Nanobody edits against a Thermoleophilaceae ATPase domain protein

A phenylalanine on a beta strand, with a glycine right beside it, is the most distinctive residue of this site. The target is a histidine kinase/HSP90-like ATPase domain-containing protein from a Thermoleophilaceae bacterium, possibly just one domain of it, and the binder is a nanobody. All structures and binding changes here are computed, not measured.

Target sequence: MPPDARPEARREASPSVALEVPAGAEFEPLVRLVLGGVGARAEMALEDLDDLQLAVERLLAEAASDGRTRLTCDVRPGSVRTRVGPLRADVIATALQGDEPPPEELGLRRVLETVVDSFGVEPDADRVDDNVVVVLEKRVRDA

Starting nanobody: DVQLQASGGGSVQAGGSLRLSCVASQNTRPPLEMGWYRQVPGSQRERVALISVFNEEYAGSVEGRFTISRDNAKNSIYLQMNNLKPEDSAVYYCRAFSPGYYWGQGTQVTVSS

A model of the two together, with the target as the first chain:
Amino acid sequence: MPPDARPEARREASPSVALEVPAGAEFEPLVRLVLGGVGARAEMALEDLDDLQLAVERLLAEAASDGRTRLTCDVRPGSVRTRVGPLRADVIATALQGDEPPPEELGLRRVLETVVDSFGVEPDADRVDDNVVVVLEKRVRDA
Amino acid sequence: DVQLQASGGGSVQAGGSLRLSCVASQNTRPPLEMGWYRQVPGSQRERVALISVFNEEYAGSVEGRFTISRDNAKNSIYLQMNNLKPEDSAVYYCRAFSPGYYWGQGTQVTVSS
Repeated sequence: MPPDARPEARREASPSVALEVPAGAEFEPLVRLVLGGVGARAEMALEDLDDLQLAVERLLAEAASDGRTRLTCDVRPGSVRTRVGPLRADVIATALQGDEPPPEELGLRRVLETVVDSFGVEPDADRVDDNVVVVLEKRVRDA
Repeated sequence: DVQLQASGGGSVQAGGSLRLSCVASQNTRPPLEMGWYRQVPGSQRERVALISVFNEEYAGSVEGRFTISRDNAKNSIYLQMNNLKPEDSAVYYCRAFSPGYYWGQGTQVTVSS
């Protein structure tokens, strides 16, 4: 099995906050609190922070892998970039296809397209074929 | 339901260059992640290069010699392979996450000493 990531090939360092907790609903308030703190450091407007929190909460509710939840927030010039994972790749693939539940519910893709400025997918470092990391970019006005 | 068409393989002398192309079918959205893998018969498929919305990654064995790039308007990625070595000989496959993983047909690269 070849090595996965080459983390030494990086862009200019920026402040980051990382959280790793056991998966489960009992840790959702901690995730929300950490995002609140990141938003405060980045001087995010409250509606933008609510949007970011909704995106993260939906990702974890839909696709969190059993075991651990990792959240990495990078405060960048003019944006906050958040990596959420490990998430189950097959569940994320299904959720993003657009064949979502009945119209009275917002699907994951629609939520992400609405509440963040862009998003991407990267392989998970530990389980490259089973899990992915979703990367969210939320811009900060007047940064 | 994404179809990937890889091309650009061939034979070249050591030290030479090749450029691989991979075109994803024209769906409504570009793939979220694409990459190149290679395989020598009898071995596991090895990740060569990856491009996503925010990041590019390379295997250590090709860093500095290979460059991945993307043209979202054409739903395409490219792999520029410079200073090729006999060890680079393999079948090269592209892969996309769009959502879900899809593989293209391989293209053979052969580097003679």

Numbering runs sequentially along each chain, without an antibody scheme. That phenylalanine is target F119, on a strand that includes S118 through P123. The site also takes in other strand residues (R81, V132, V135, E137) and a helical patch (A89, A93, L96, Q97). Each variant is made from the running best, initially the starting nanobody.

1. F54I, in CDR2, is predicted to be a large regression from the running best. Binder F54 rests against target R81, S118, F119, V135 and E137, whereas the isoleucine variant cannot be placed reliably. A smaller, branched side chain probably covers this surface less well than a flat ring.

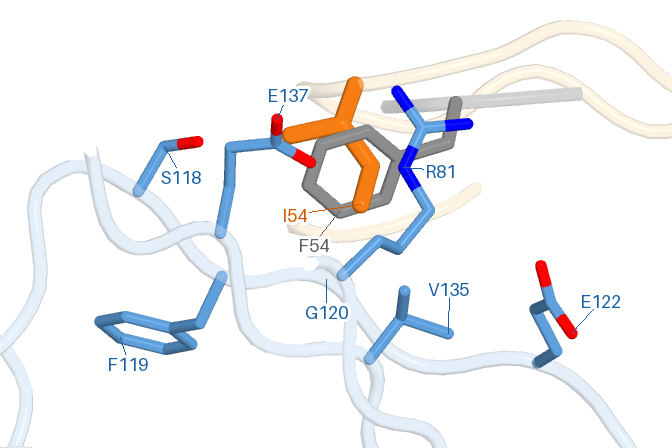
F54I near target R81, F119, V135 and E137, with the old side chain gray, the new one orange and target residues blue. Here and below, any dashes link polar atoms that lie close in one sampled model; the discussion ignores those that don't recur across predictions.

2. My guess from the modelling is that F97D with Y101R, both in CDR3, greatly weakens binding. Binder F97 lies against target I92, A93, V121 and V132, and binder Y101 against target A89 and V132. No dependable pose remains. Charges likely suit this nonpolar patch poorly, though the two effects can't be separated.

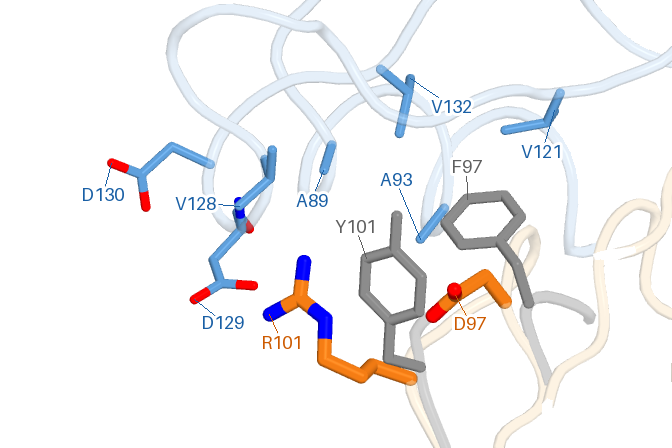
F97D and Y101R laid onto the earlier pose, near target A89, A93, V121 and V132.

3. Variant P30G, in CDR1, has lower predicted affinity than the running best. Binder P30 has no lasting target contact, so contacts don't explain the loss or the variant's uncertain placement. Glycine may loosen a loop that proline holds in shape.

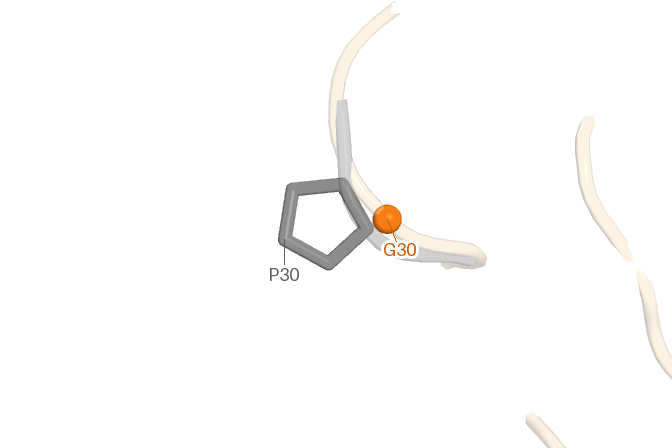
P30G laid onto the earlier pose, with no target residue close enough to draw.

4. R29W with F54Q, in CDR1 and CDR2, gives essentially no predicted change from the running best. Binder R29 forms a salt bridge with target E113 but also lies against the like-charged target R109, while W29 holds no regular contact. In a different pose, binder Q54 touches target S118 and F119 and hydrogen bonds to the latter's backbone, including through its own backbone. Those bonds may offset the lost packing. Neither edit is kept.

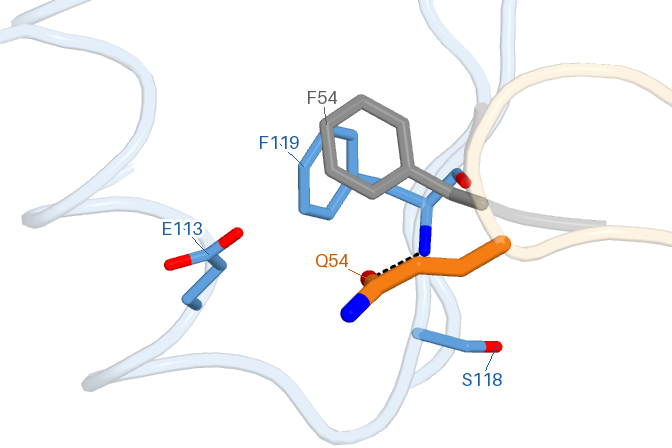
F54Q near target E113, S118 and F119, with the old binder laid onto the new pose.

5. I expect V53S, in CDR2, to weaken binding sharply. Binder V53 sits over target G120, and the serine variant has no trustworthy pose. Glycine leaves the strand's backbone exposed, and valine plausibly covers it better than a small polar group can.

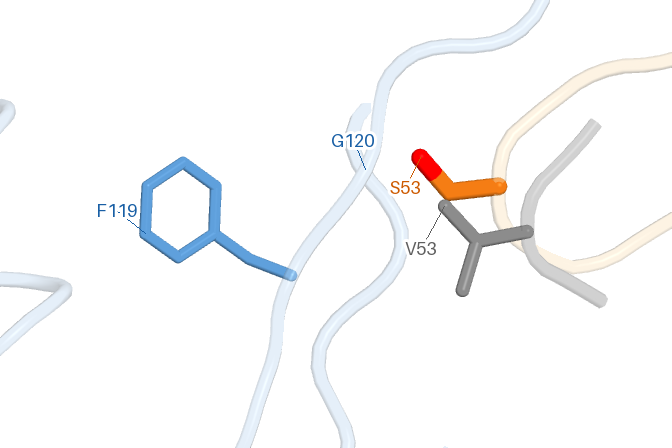
V53S beside target F119 and G120.

6. For variant R95L, in CDR3, computed affinity is lower than for the running best. Binder R95 only grazes target D129, yet with leucine the placement becomes uncertain. Losing the attraction between opposite charges could contribute, but so light a contact is a thin explanation.

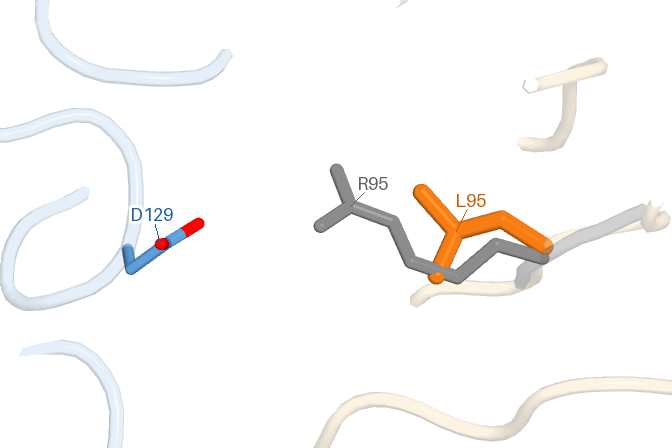
R95L laid onto the earlier pose, near target D129.

7. R29K with F54W comes out as a large predicted regression. Binder R29's salt bridge and F54's strand contacts give way to a complex with no reliable arrangement. Lysine keeps the charge and tryptophan the aromatic character, so shape or bulk may be the trouble, at either position.

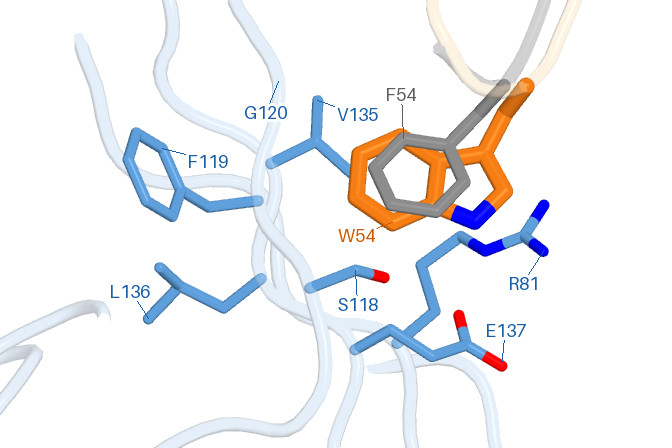
F54W laid onto the earlier pose, among target R81, F119, V135 and E137.

8. My reading of the prediction is that F54Q alone leaves binding about unchanged. The pose again differs, with binder Q54 trading the ring's broad contact for target S118, F119 and hydrogen bonds to the F119 backbone. This suggests R29W matters little in variant 4. The starting nanobody remains the running best.

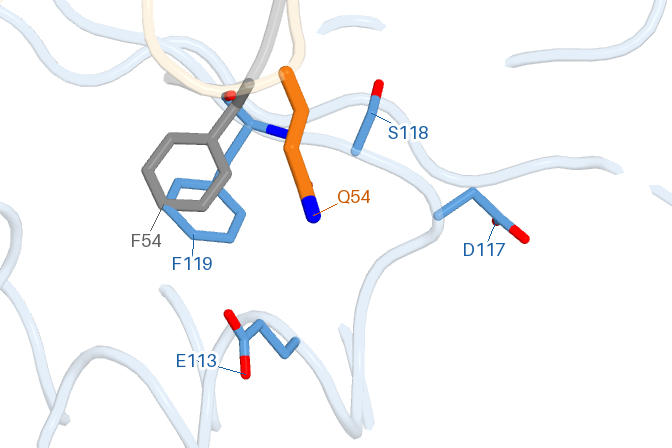
F54Q near target D117, S118 and F119, with the old binder laid onto the new pose.

9. The variant pairing Y58R in CDR2 with P99R in CDR3 has much lower predicted affinity. Binder Y58 has no persistent target contact, while P99 leans on target A93 and L96. The variant finds no convincing pose. Arginine might crowd the helix or be repelled by target R109, or losing Y58 might disturb the nanobody itself.

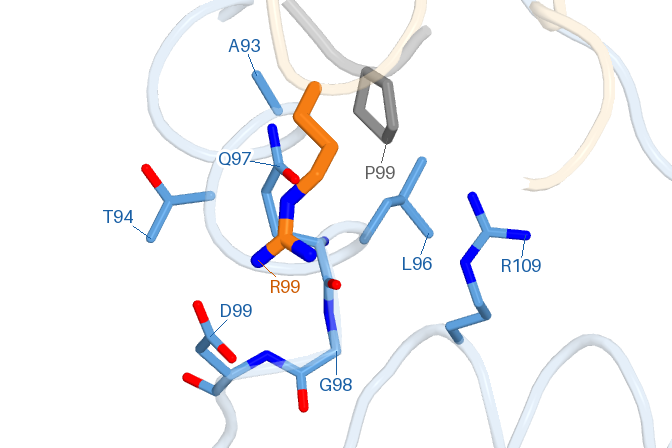
P99R laid onto the earlier pose, near target A93, L96, Q97 and R109.

10. Y101K is modelled as a large step back from the running best. Binder Y101 covers target A89 and V132, and with lysine the pose is unresolved. A flexible, charged side chain seems a poor substitute for the ring, which also fits variant 2.

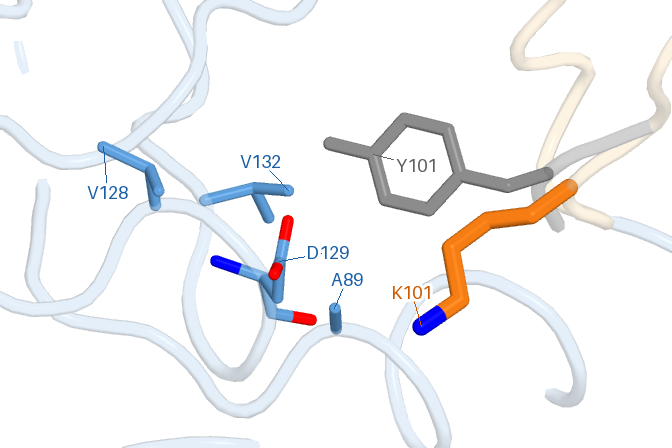
Y101K laid onto the earlier pose, near target A89, D129 and V132.

11. My guess is that L32I, in CDR1, weakens binding, as computed. Binder L32 nestles against target F119 and V121, while the isoleucine variant can't be positioned with confidence. The two residues match in size and are both hydrophobic, so branching closer to the backbone is the likely problem.

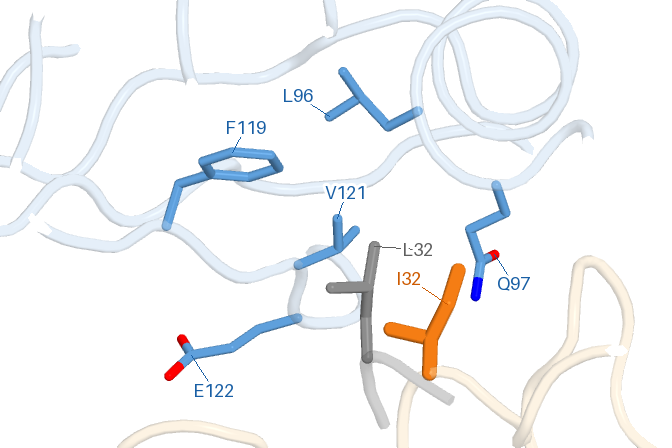
L32I beside target L96, F119 and V121.

12. Variant F97P has far lower modelled affinity than the running best. The binder loses the ring that spans target I92, A93, V121 and V132, and no clear pose emerges. Proline has little reach and may also distort CDR3.

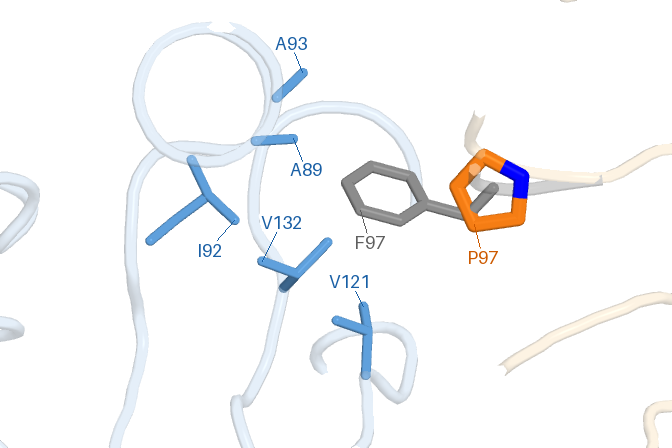
F97P laid onto the earlier pose, near target I92, A93, V121 and V132.

13. L32V with F97V is a large computed regression. Binder L32 and F97 both touch target V121, and shortening them leaves no secure placement. Being hydrophobic is apparently not enough without the reach, though either edit could dominate.

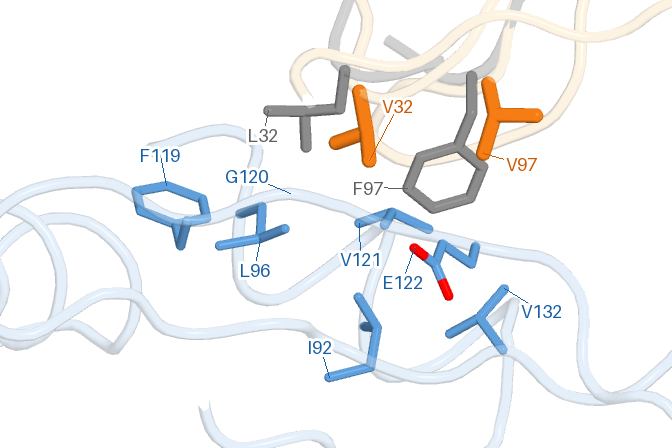
L32V and F97V laid onto the earlier pose, near target I92, F119, V121 and V132.

14. I expect S98Y with P99D, both in CDR3, to strengthen binding greatly. Binder S98 has no stable contact, and Y98 merely brushes target A93 and Q97. Binder P99 touches target A93 and L96, whereas D99 meets target Q97. CDR1 gains too: binder R29 reaches target Q97, binder P30 hydrogen bonds to it through the backbone, and binder L32 picks up target L96. The pair may let both loops settle against the helix, but neither edit can be credited alone. This becomes the running best.

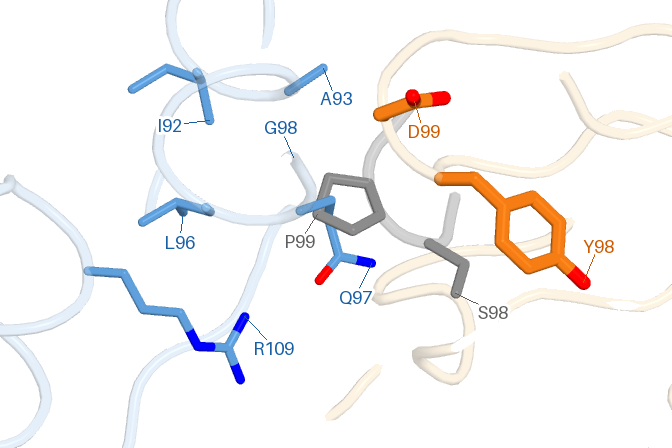
S98Y and P99D beside target A93, L96 and Q97.

15. Variant F54L has much lower predicted affinity than the new running best. Binder L54 keeps target S118, F119, V135 and E137 but misses R81 and G120, which the ring reaches. The pose shifts, taking binder V53 off target G120 and binder R29 away from target R109. Gains elsewhere, such as binder R47 meeting target P123, apparently don't repay the thinner coverage around the glycine.

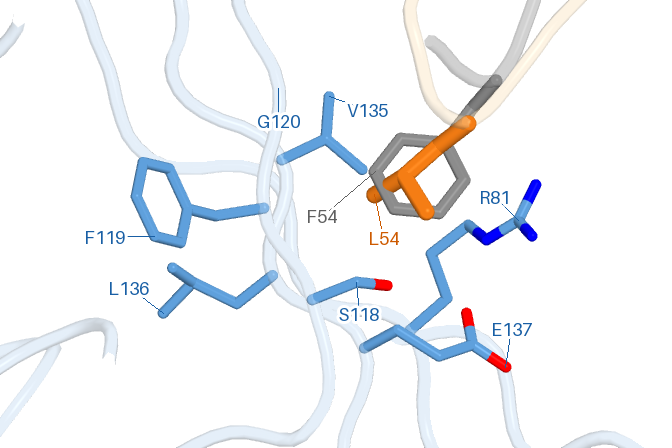
F54L among target R81, F119, G120, V135 and E137.

16. E33F, in CDR1, is a predicted improvement on the running best. Binder E33 touches only target P123, while F33 spreads over target V121, E122, P123 and V132. A ring probably suits these mostly nonpolar neighbours better, and it removes a negative charge near target E122. As the pose shifts, binder F97 gains target A89 but loses I92 and a backbone hydrogen bond to Q97. Binder Y101 meets target D129, and binder R95 gives up a hydrogen bond to the target V128 backbone. The edit is carried forward.

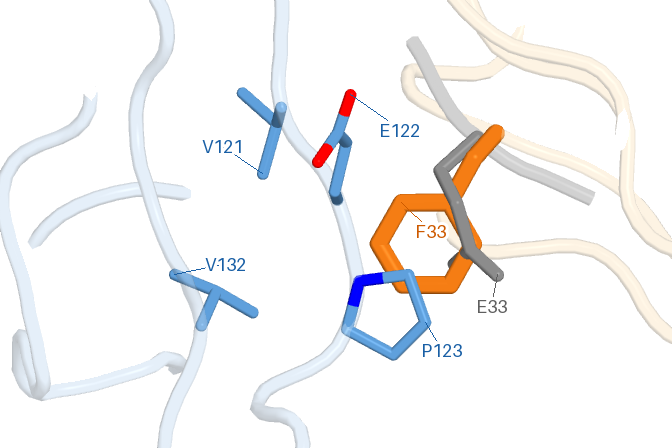
E33F beside target V121, E122, P123 and V132.

17. My guess from the modelling is that S52N with F54L, both in CDR2, weakens binding a great deal. Binder S52 skims target V121 and E122, and N52 hydrogen bonds to the V121 backbone. Binder L54, however, loses target R81, S118 and G120. Binder E57 gains a salt bridge with target R83 but nears the like-charged E122, while binder R95 and Y101 lose target D129. Given variant 15, leucine may be enough to explain the drop.

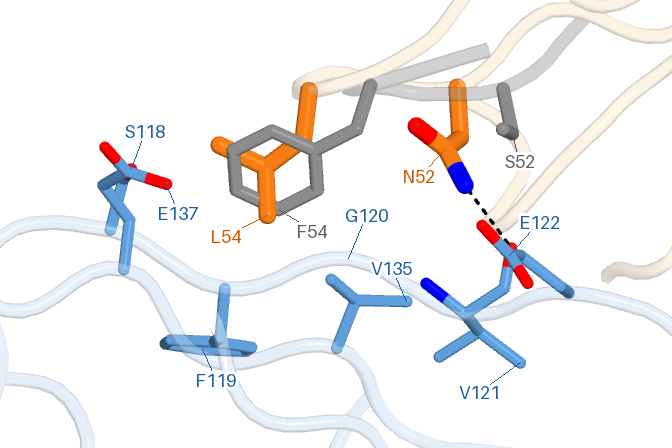
S52N and F54L near target F119, G120, V121 and E122.

18. Variant V53S, now on the running best from variant 16, has lower predicted affinity. Binder V53 covers target G120, whereas S53 makes only glancing contact with target F119 and G120. As in variant 5, serine seems too small or too polar for this spot.

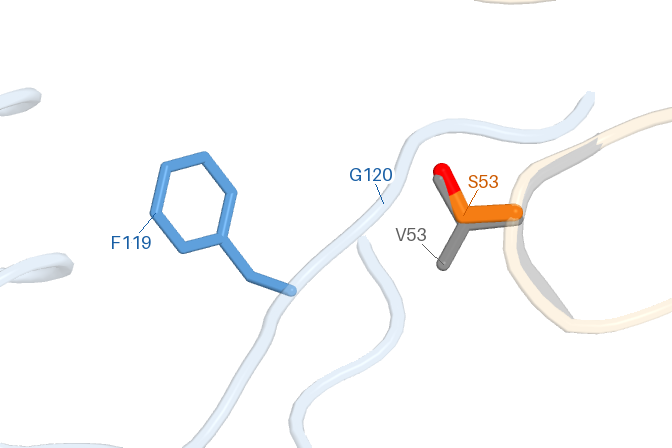
V53S next to target F119 and G120.

The overall best is variant 16, carrying E33F, S98Y and P99D. It has a confidently modelled interface and is predicted to bind far better than the start.

Final nanobody: DVQLQASGGGSVQAGGSLRLSCVASQNTRPPLFMGWYRQVPGSQRERVALISVFNEEYAGSVEGRFTISRDNAKNSIYLQMNNLKPEDSAVYYCRAFYDGYYWGQGTQVTVSS

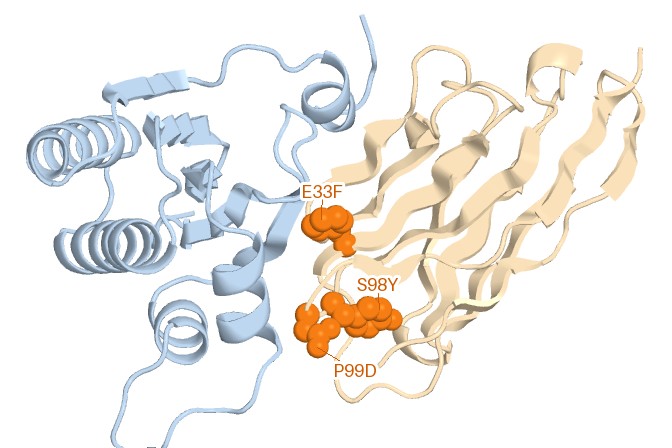
The whole final complex, with the target pale blue, the binder pale orange and the side chains changed by E33F, S98Y and P99D as orange spheres.

The predictions favor a binder that covers the target's F119 strand with closely fitting nonpolar side chains. That means binder F54 beside target F119, V53 over target G120, L32 against target V121, and F33 across target V121 through P123. Glutamine at binder position 54 only breaks even on the starting nanobody, in another pose.

On the helical side, they favor binder F97 against target A89, A93 and V132, with binder R95 and Y101 at target D129. They also favor binder Y98 and D99 together, perhaps indirectly, since in the final model it is binder R29, P30 and L32 that hold target Q97.

The binder edits they disfavor are aliphatic replacements for F54, serine at 53, beta-branched residues at 32, glycine at 30, leucine at 95, and any of the tested replacements for the rings at 97 and 101.